Biochemist: How does the starting minibinder sit on its target, a short chain dehydrogenase from Candidatus Dactylopiibacterium carminicum?

Target: MPTPSRARASLDKRTIDLLIINAGVAGPGGKHFQVPTRAEFDLVMHTNVLGPMQLIDAFALSVVDNGGVIAVLSSRMGSIQETTSADSLTYRTSKAAVNMVVKMAAMEHGLRGVTVVALHPGWVRTDMGGESALVGVSESVDGLRQVIGGLGADSNGGFFDHLGRSLHW

Starting design: MSTIRLPIILRDGRILDVELPEDEREWRVRVNGTDLLIERAPDDDNIFFVEDEDGRLIVIVQLS

This is the structural model for those sequences.
């Protein structure tokens, strides 16, 4: 996994309006409580949890004060409250863990007016015609616009779906 | 042809799933009247810089 400090140098002196962290390998899928191998666990946890930790550490201070946003892609499958089946143990565990990372980053950077959120990415295709370099588009709703637009300290440290609705942890 | 799928969330809340040719490192993409300037970071293949028409910077890190 590349070191985030090298990537930070490539940013030069530019400030970030929105940082999107998409770190989500699925790992073993299992339909029941199935313990991963060490290698499977390490891949999933290093990618899905440690990766976001390191990226927030490297980039958060480059996110603009008082309106900047850090969006960490999580999953509804990581909701402890909404879990109703014992499938995908390692993946679900990693997404529950990254939700805690978001909570703590939100506490740290909210003092600068930065909003840190966990998002479930429900991509919805709407129209595929006519775009030569683009083959898929999903549409968001007004709720997500408020979150991404940096409108509210009330959104900081939240967990939302692609429609901007709050999800249970 | 190999492509990269890049999830871009715009400040106005639109969510794009952009497919880019993998053999390039800079792209200019027009999406529903919006010009997107997309650049892969020169020293990290997992990182993309996206600049909209207003000059706002979106940084996307994609680990897989």
């Amino acid at each position: 996994m590349p070191t985030p400090s090298r990537a930070r140098a490539s940013l030069d002196k530019r400030t970030i309006d929105l940082l999107i962290i998409n770190a989500g390998v699925a790992g073993p899928g299992g339909k029941h409580f199935q313990v991963p191998t060490r290698a499977e666990f390490d891949l999933v946890m290093h990618t899905n949890v440690l990766g976001p930790m390191q990226l927030i550490d490297a980039f958060a201070l480059s996110v603009v004060d008082n309106g900047g946003v850090i969006a960490v892609l999580s999953s509804r499958m990581g909701s402890i409250q909404e879990t109703t089946s014992a499938d995908s143990l390692t993946y679900r565990t990693s997404k529950a863990a990254v939700n805690m990372v978001v909570k703590m980053a939100a506490m740290e950077h909210g003092l600068r007016g930065v909003t840190v959120v966990a998002l479930h990415p429900g991509w919805v295709r709407t129209d595929m015609g006519g775009e030569s370099a683009l083959v898929g588009v999903s549409e968001s709703v007004d709720g997500l616009r408020q979150v991404i637009g940096g409108l509210g300290a009330d959104s900081n440290g939240g967990f939302f779906d692609h429609l901007g609705r709050s999800l249970h942890w | 042809m190999s492509t990269i799928r890049l999830p871009i969330i715009l400040r106005d809340g639109r969510i794009l799933d952009v497919e880019l040719p993998e053999d390039e490192r800079e792209w200019r993409v027009r999406v529903n009247g919006t010009d997107l300037l997309i650049e892969r970071a020169p020293d990290d293949d997992n990182i993309f810089f996206v600049e909209d028409e207003d000059g706002r910077l979106i940084v996307i890190v994609q680990l897989s």

Structural biologist: Binder strand 6 pairs with the target backbone from D17 to N22, laying L57 through V61, and L63, against largely hydrophobic surface. Binder P7, I9 and I15 cover a patch that includes target I20, W123 and I148. All structures and binding outcomes here come from computation, not measurement.

Biochemist: What does R30I+E39V do?

Structural biologist: It scores below the starting design. In strand 3, I30 gains a contact with target L134, while V39 gives up a glancing one with target R14. The binder shifts, and its I15 and I47 lose target L144 and F59, which may outweigh the gain.

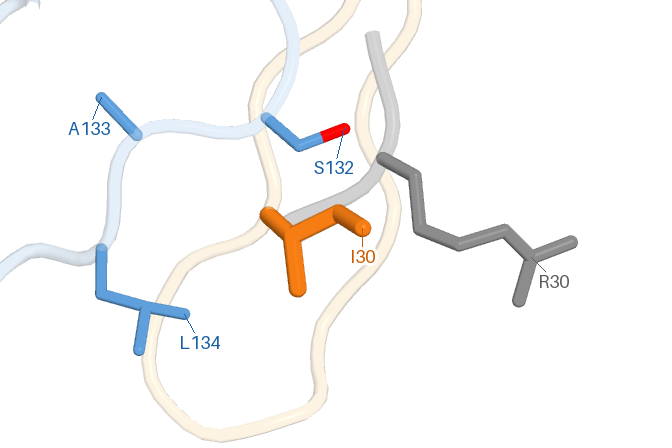
R30I is shown near target S132, A133 and L134, with the old side chain gray, the new orange and the target blue. Here and below, any dashes link polar atoms that lie close in one sampled model; the text follows the consensus of the predictions, so the two can differ.

Biochemist: And R11A+D17I?

Structural biologist: The calculation strongly disfavors it. A11 gains a backbone hydrogen bond to target R145, but I17 drops the aspartate's light contact with target G136 and V137, and the binder moves. These modest changes hardly explain so large a penalty.

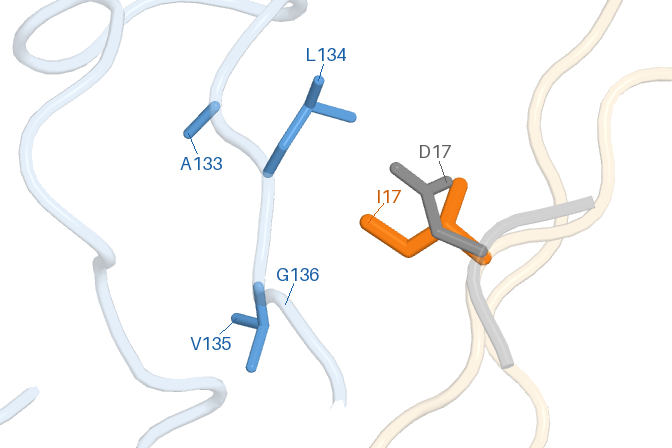
D17I is shown with target A133 through G136.

Biochemist: What about I8G+R14Y+V59W?

Structural biologist: That is predicted to be very damaging. V59 lies against target I16 and L19 and pairs with the backbone of L18 and I20. W59 only rests against target I20, in a different binding arrangement, and neither G8 nor Y14 holds a contact. Tryptophan may be too bulky, and glycine could loosen strand 1.

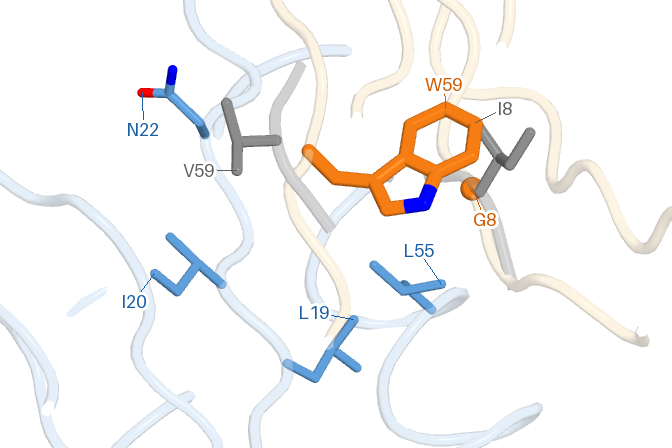
V59W and I8G appear by target L19, I20, N22 and L55, with the old binder overlaid on the new pose.

Biochemist: How does I15F+E19L fare?

Structural biologist: It is predicted to be tolerated, without displacing the start. I15's packing against target W123, S140 and L144 gives way to faint contacts from F15, and position 19 loses target V135. The contacts don't show why this costs nothing.

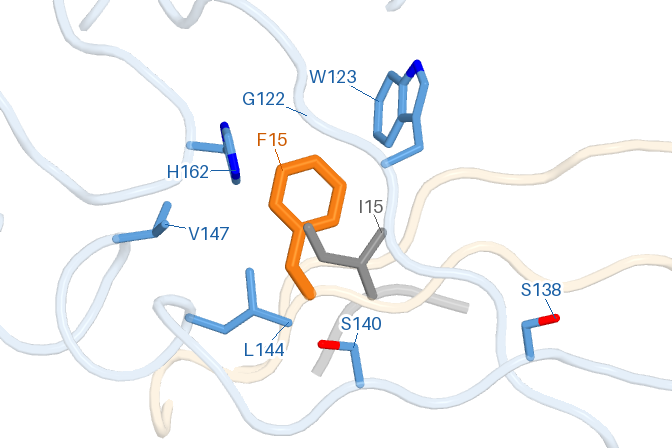
I15F is drawn among target residues including W123, S140, L144 and H162.

Biochemist: What happens with G13S+S64M?

Structural biologist: This candidate is computed to be unfavorable. S13 lacks the glycine's backbone hydrogen bond to target S140, and the binder shifts, while the terminal M64 only grazes the target. Glycine may allow a backbone shape that serine resists.

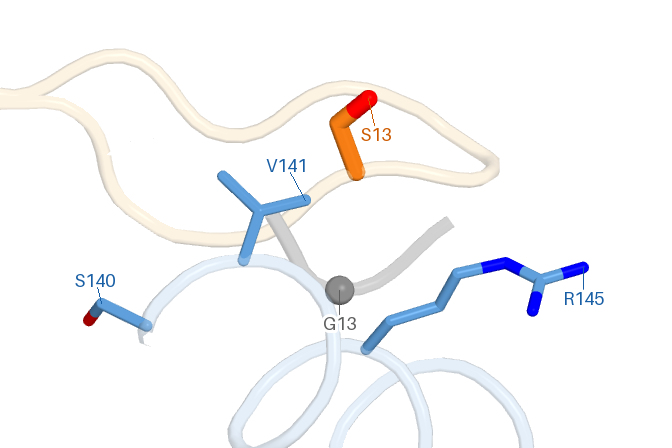
G13S is shown beside target S140, V141 and R145.

Biochemist: And L57V+L63M, both in strand 6?

Structural biologist: They score below the running best. M63 keeps the leucine's contacts and adds backbone pairing with target G24, but the shorter V57 no longer reaches target R14. Binder contacts with target P2 and S10 also disappear, which may contribute.

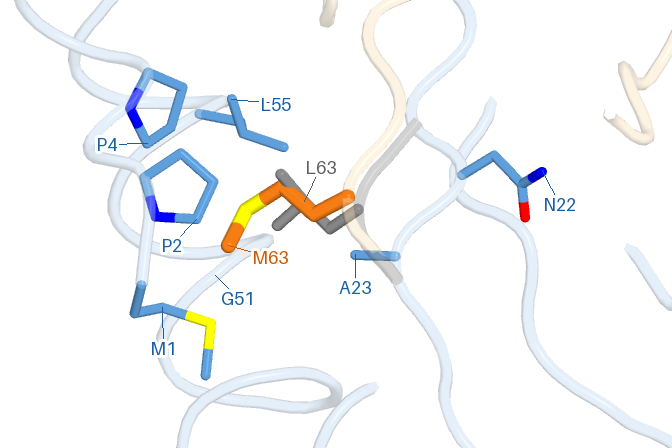
L63M appears with target residues including N22, A23, G51 and L55.

Biochemist: What does R30Q+L63G give?

Structural biologist: A large predicted loss. Position 30 has no lasting contact either way. G63 keeps the backbone bond to target N22 but loses all the leucine's packing against target A23, G51 and L55. Leaving that surface uncovered is the likelier cause.

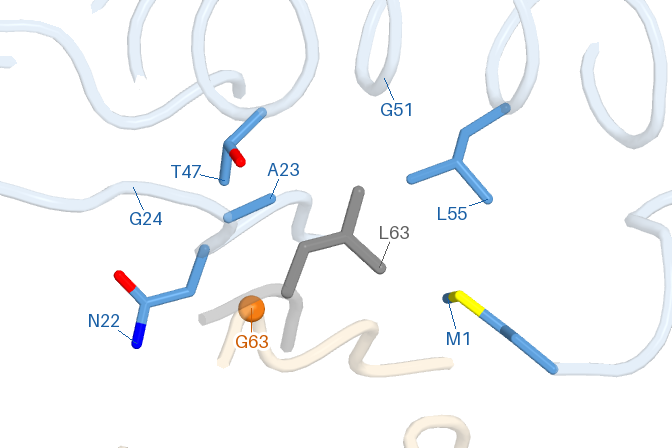
L63G is shown near target N22, A23, G51 and L55.

Biochemist: How about I9V+I58V+I60L?

Structural biologist: It comes out about level and isn't kept. V9 trades target I148 for W123, V58 keeps target L18 but loses I20, and L60 stays on target I20. This patch seems to accept similar aliphatic side chains, though new contacts from binder R11 may compensate.

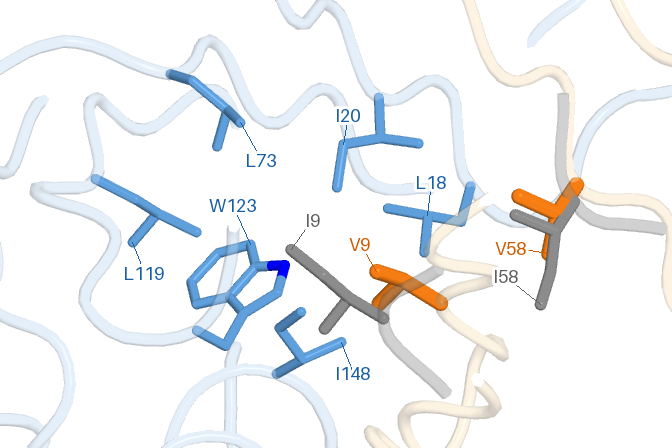
I9V and I58V are drawn with target residues including L18, I20, W123 and I148.

Biochemist: And R11Y+L16K+D44N?

Structural biologist: That is computed to be highly unfavorable. Y11 only brushes the target, K16 holds no contact, and N44 loses the aspartate's packing against target P2 and A7. As the binder shifts, its I47 and I58 lose packing too. A new salt bridge from binder E51 to target R14 apparently cannot compensate.

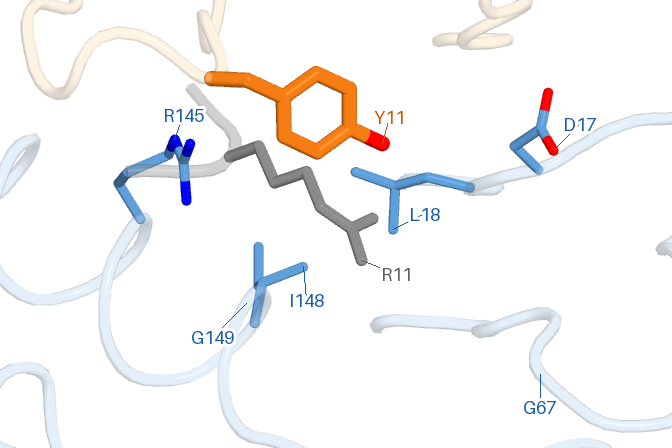
R11Y appears with target residues including D17, L18, R145 and I148.

Biochemist: What comes of F49V+I60V?

Structural biologist: The pair is predicted to be tolerated, and the start remains the running best. V49 loses the ring's contacts with target S10, L11 and R14, suggesting they are dispensable. V60 still reaches target I20.

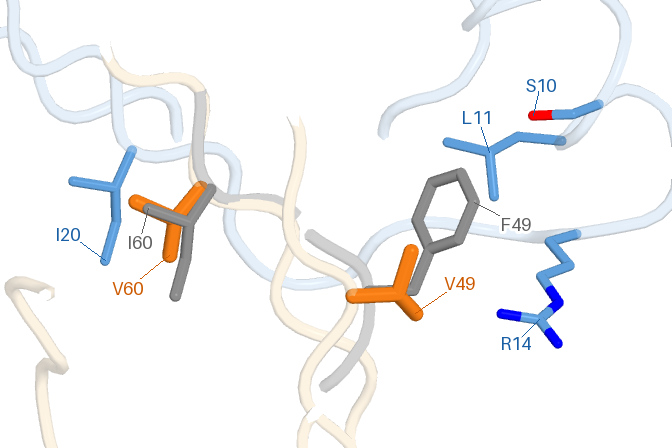
F49V and I60V are shown with target S10, L11, R14 and I20.

Biochemist: What about P7D+L57N+V59F?

Structural biologist: It scores far below the running best, and the binder cannot be placed reliably, so its new contacts are unknown. Plausibly, aspartate is costly to bury where P7 meets target N22 and W123, asparagine sacrifices hydrophobic packing, and phenylalanine crowds the paired strands.

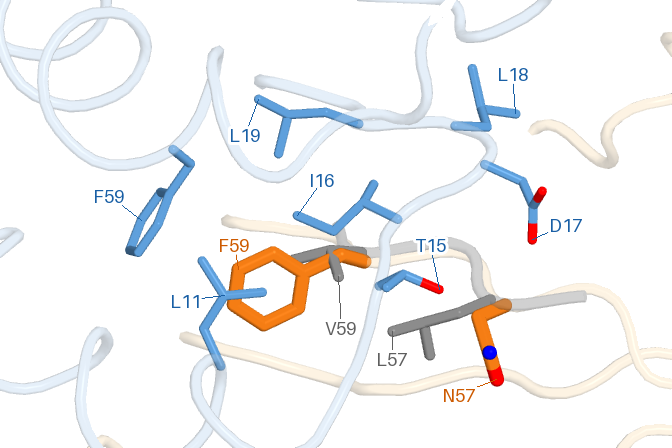
V59F and L57N are drawn with target residues including I16, D17, L18 and L19.

Biochemist: And I15F+L57K?

Structural biologist: This is favored by the calculation and becomes the running best. F15 leaves target S140 and L144 to nestle among L73, L119, P121, W123 and H162, a setting suited to an aromatic ring, and bonds to the backbone of target V124. K57 loses the leucine's packing but preserves its backbone bonds. Binder R30 and N32 also gain hydrogen bonds to target G129 and T126. Since I15F brings no gain alongside E19L, its value seems to depend on context.

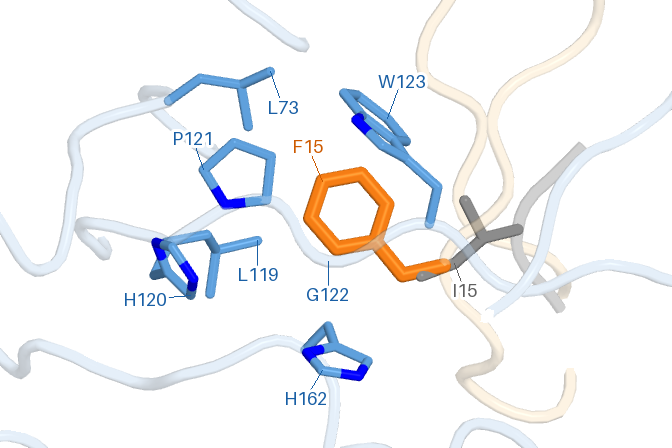
I15F is shown among target residues including L73, L119, P121, W123 and H162.

Biochemist: On that background, what does L16W+E24Y+S64K do?

Structural biologist: It is predicted to be damaging. W16 keeps target V124 and T126 but swaps V137 for V141, while Y24 and K64 merely skim the surface. The binder shifts, and new contacts from its D17 and P21 may not repay those lost by R30 and N32.

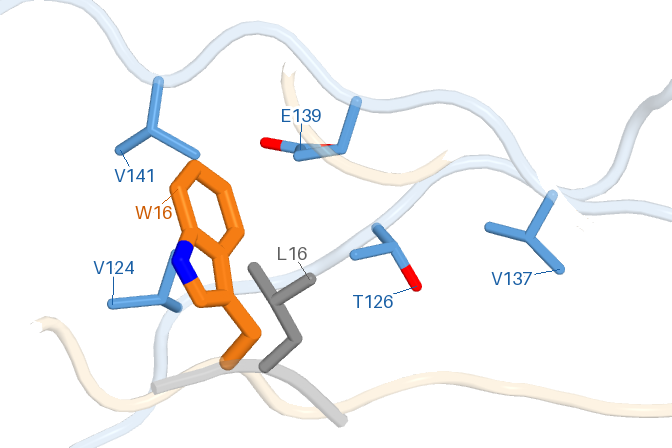
L16W appears beside target V124, T126, V137, E139 and V141.

Biochemist: How does E24I+F49W+I60L compare?

Structural biologist: It scores below the running best. I24 stays off the interface, W49 loses target L11, and L60 keeps target I20. Binder R30 and N32 again lose their bonds. With I60L and lost packing at 49 both tolerated in earlier candidates, the cause is unclear.

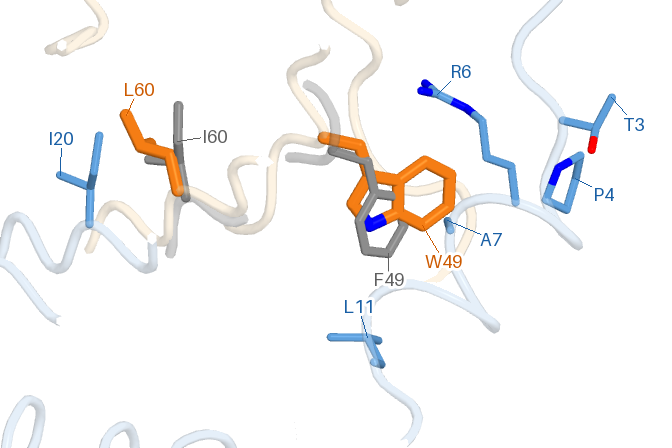
F49W and I60L are drawn with target residues including A7, L11 and I20.

Biochemist: And D12K+R56Q+K57E?

Structural biologist: The calculation disfavors it heavily, even though E57 gains a salt bridge to target R14 and packing against I16. Q56 still lies against target D17, and K12 only grazes target R145. Binder R30 and N32 lose their bonds, but the contacts don't account for a drop this large.

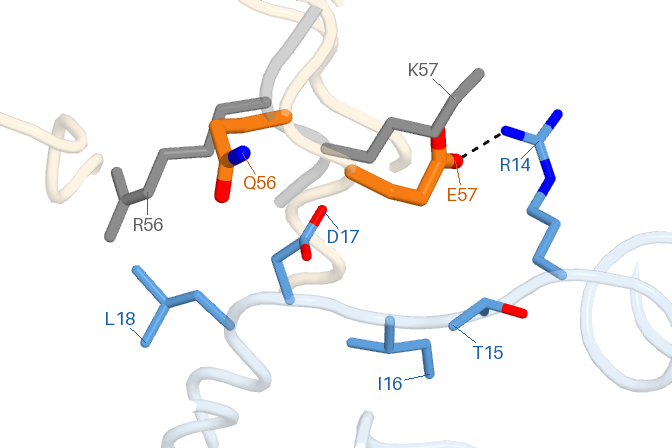
K57E and R56Q are shown with target R14 through L18.

Biochemist: What about R30H+I60V+V61A?

Structural biologist: It is predicted to be advantageous and is carried forward. V60 retains target I20. A61 loses target F59 but keeps L55 and the backbone pairing with I20 and N22. H30 gives up the bond to target G129, and binder N32 loses target T126, so those links appear inessential. Smaller side chains may seat strand 6 more comfortably, but no single mutation can take the credit.

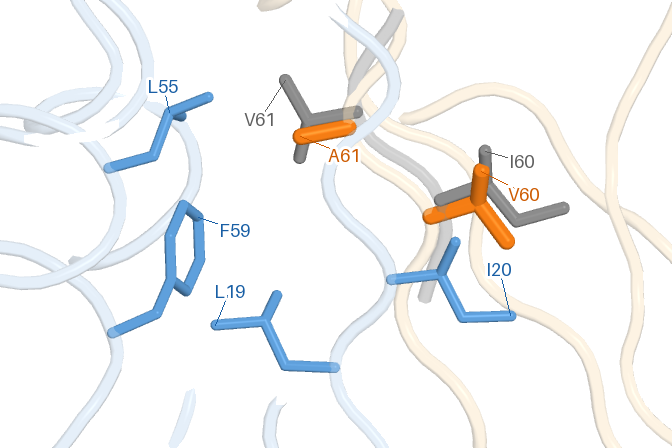
V61A and I60V appear with target L19, I20, L55 and F59.

Biochemist: Which design is best overall?

Structural biologist: The one carrying I15F+R30H+L57K+I60V+V61A, which scores above the start and has a confidently predicted interface.

Final design: MSTIRLPIILRDGRFLDVELPEDEREWRVHVNGTDLLIERAPDDDNIFFVEDEDGRKIVVAQLS

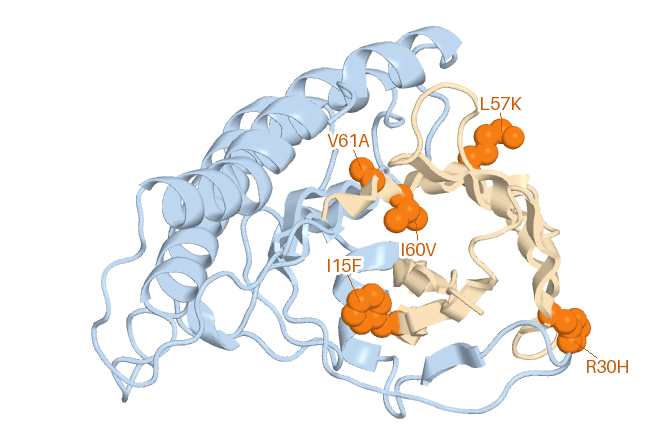
The whole final complex shows the target in pale blue, the binder in pale orange and the mutated side chains as orange spheres.

Biochemist: So what does this target want from a binder?

Structural biologist: The predictions favor a strand whose positions 57, 59, 61 and 63 pair with the target backbone from D17 to N22. They suit valine at 59, a small residue at 61, leucine at 63, and aliphatic residues at 58 and 60 over target L18 and I20. Alongside, they favor binder P7 and I9 on the hydrophobic patch around target I20 and, in combination with K57, an aromatic F15 against target L73 and P121. Binder D17 and E19 add backbone bonds to target G136 and L134, with E19 also forming a salt bridge to target R125.

The calculations argue against aromatic bulk at 59, glycine at 63 and replacing the charged loop residues at 11 and 12, although each warning comes from mutations made in combination. An added hydrogen bond or salt bridge does not ensure better predicted binding.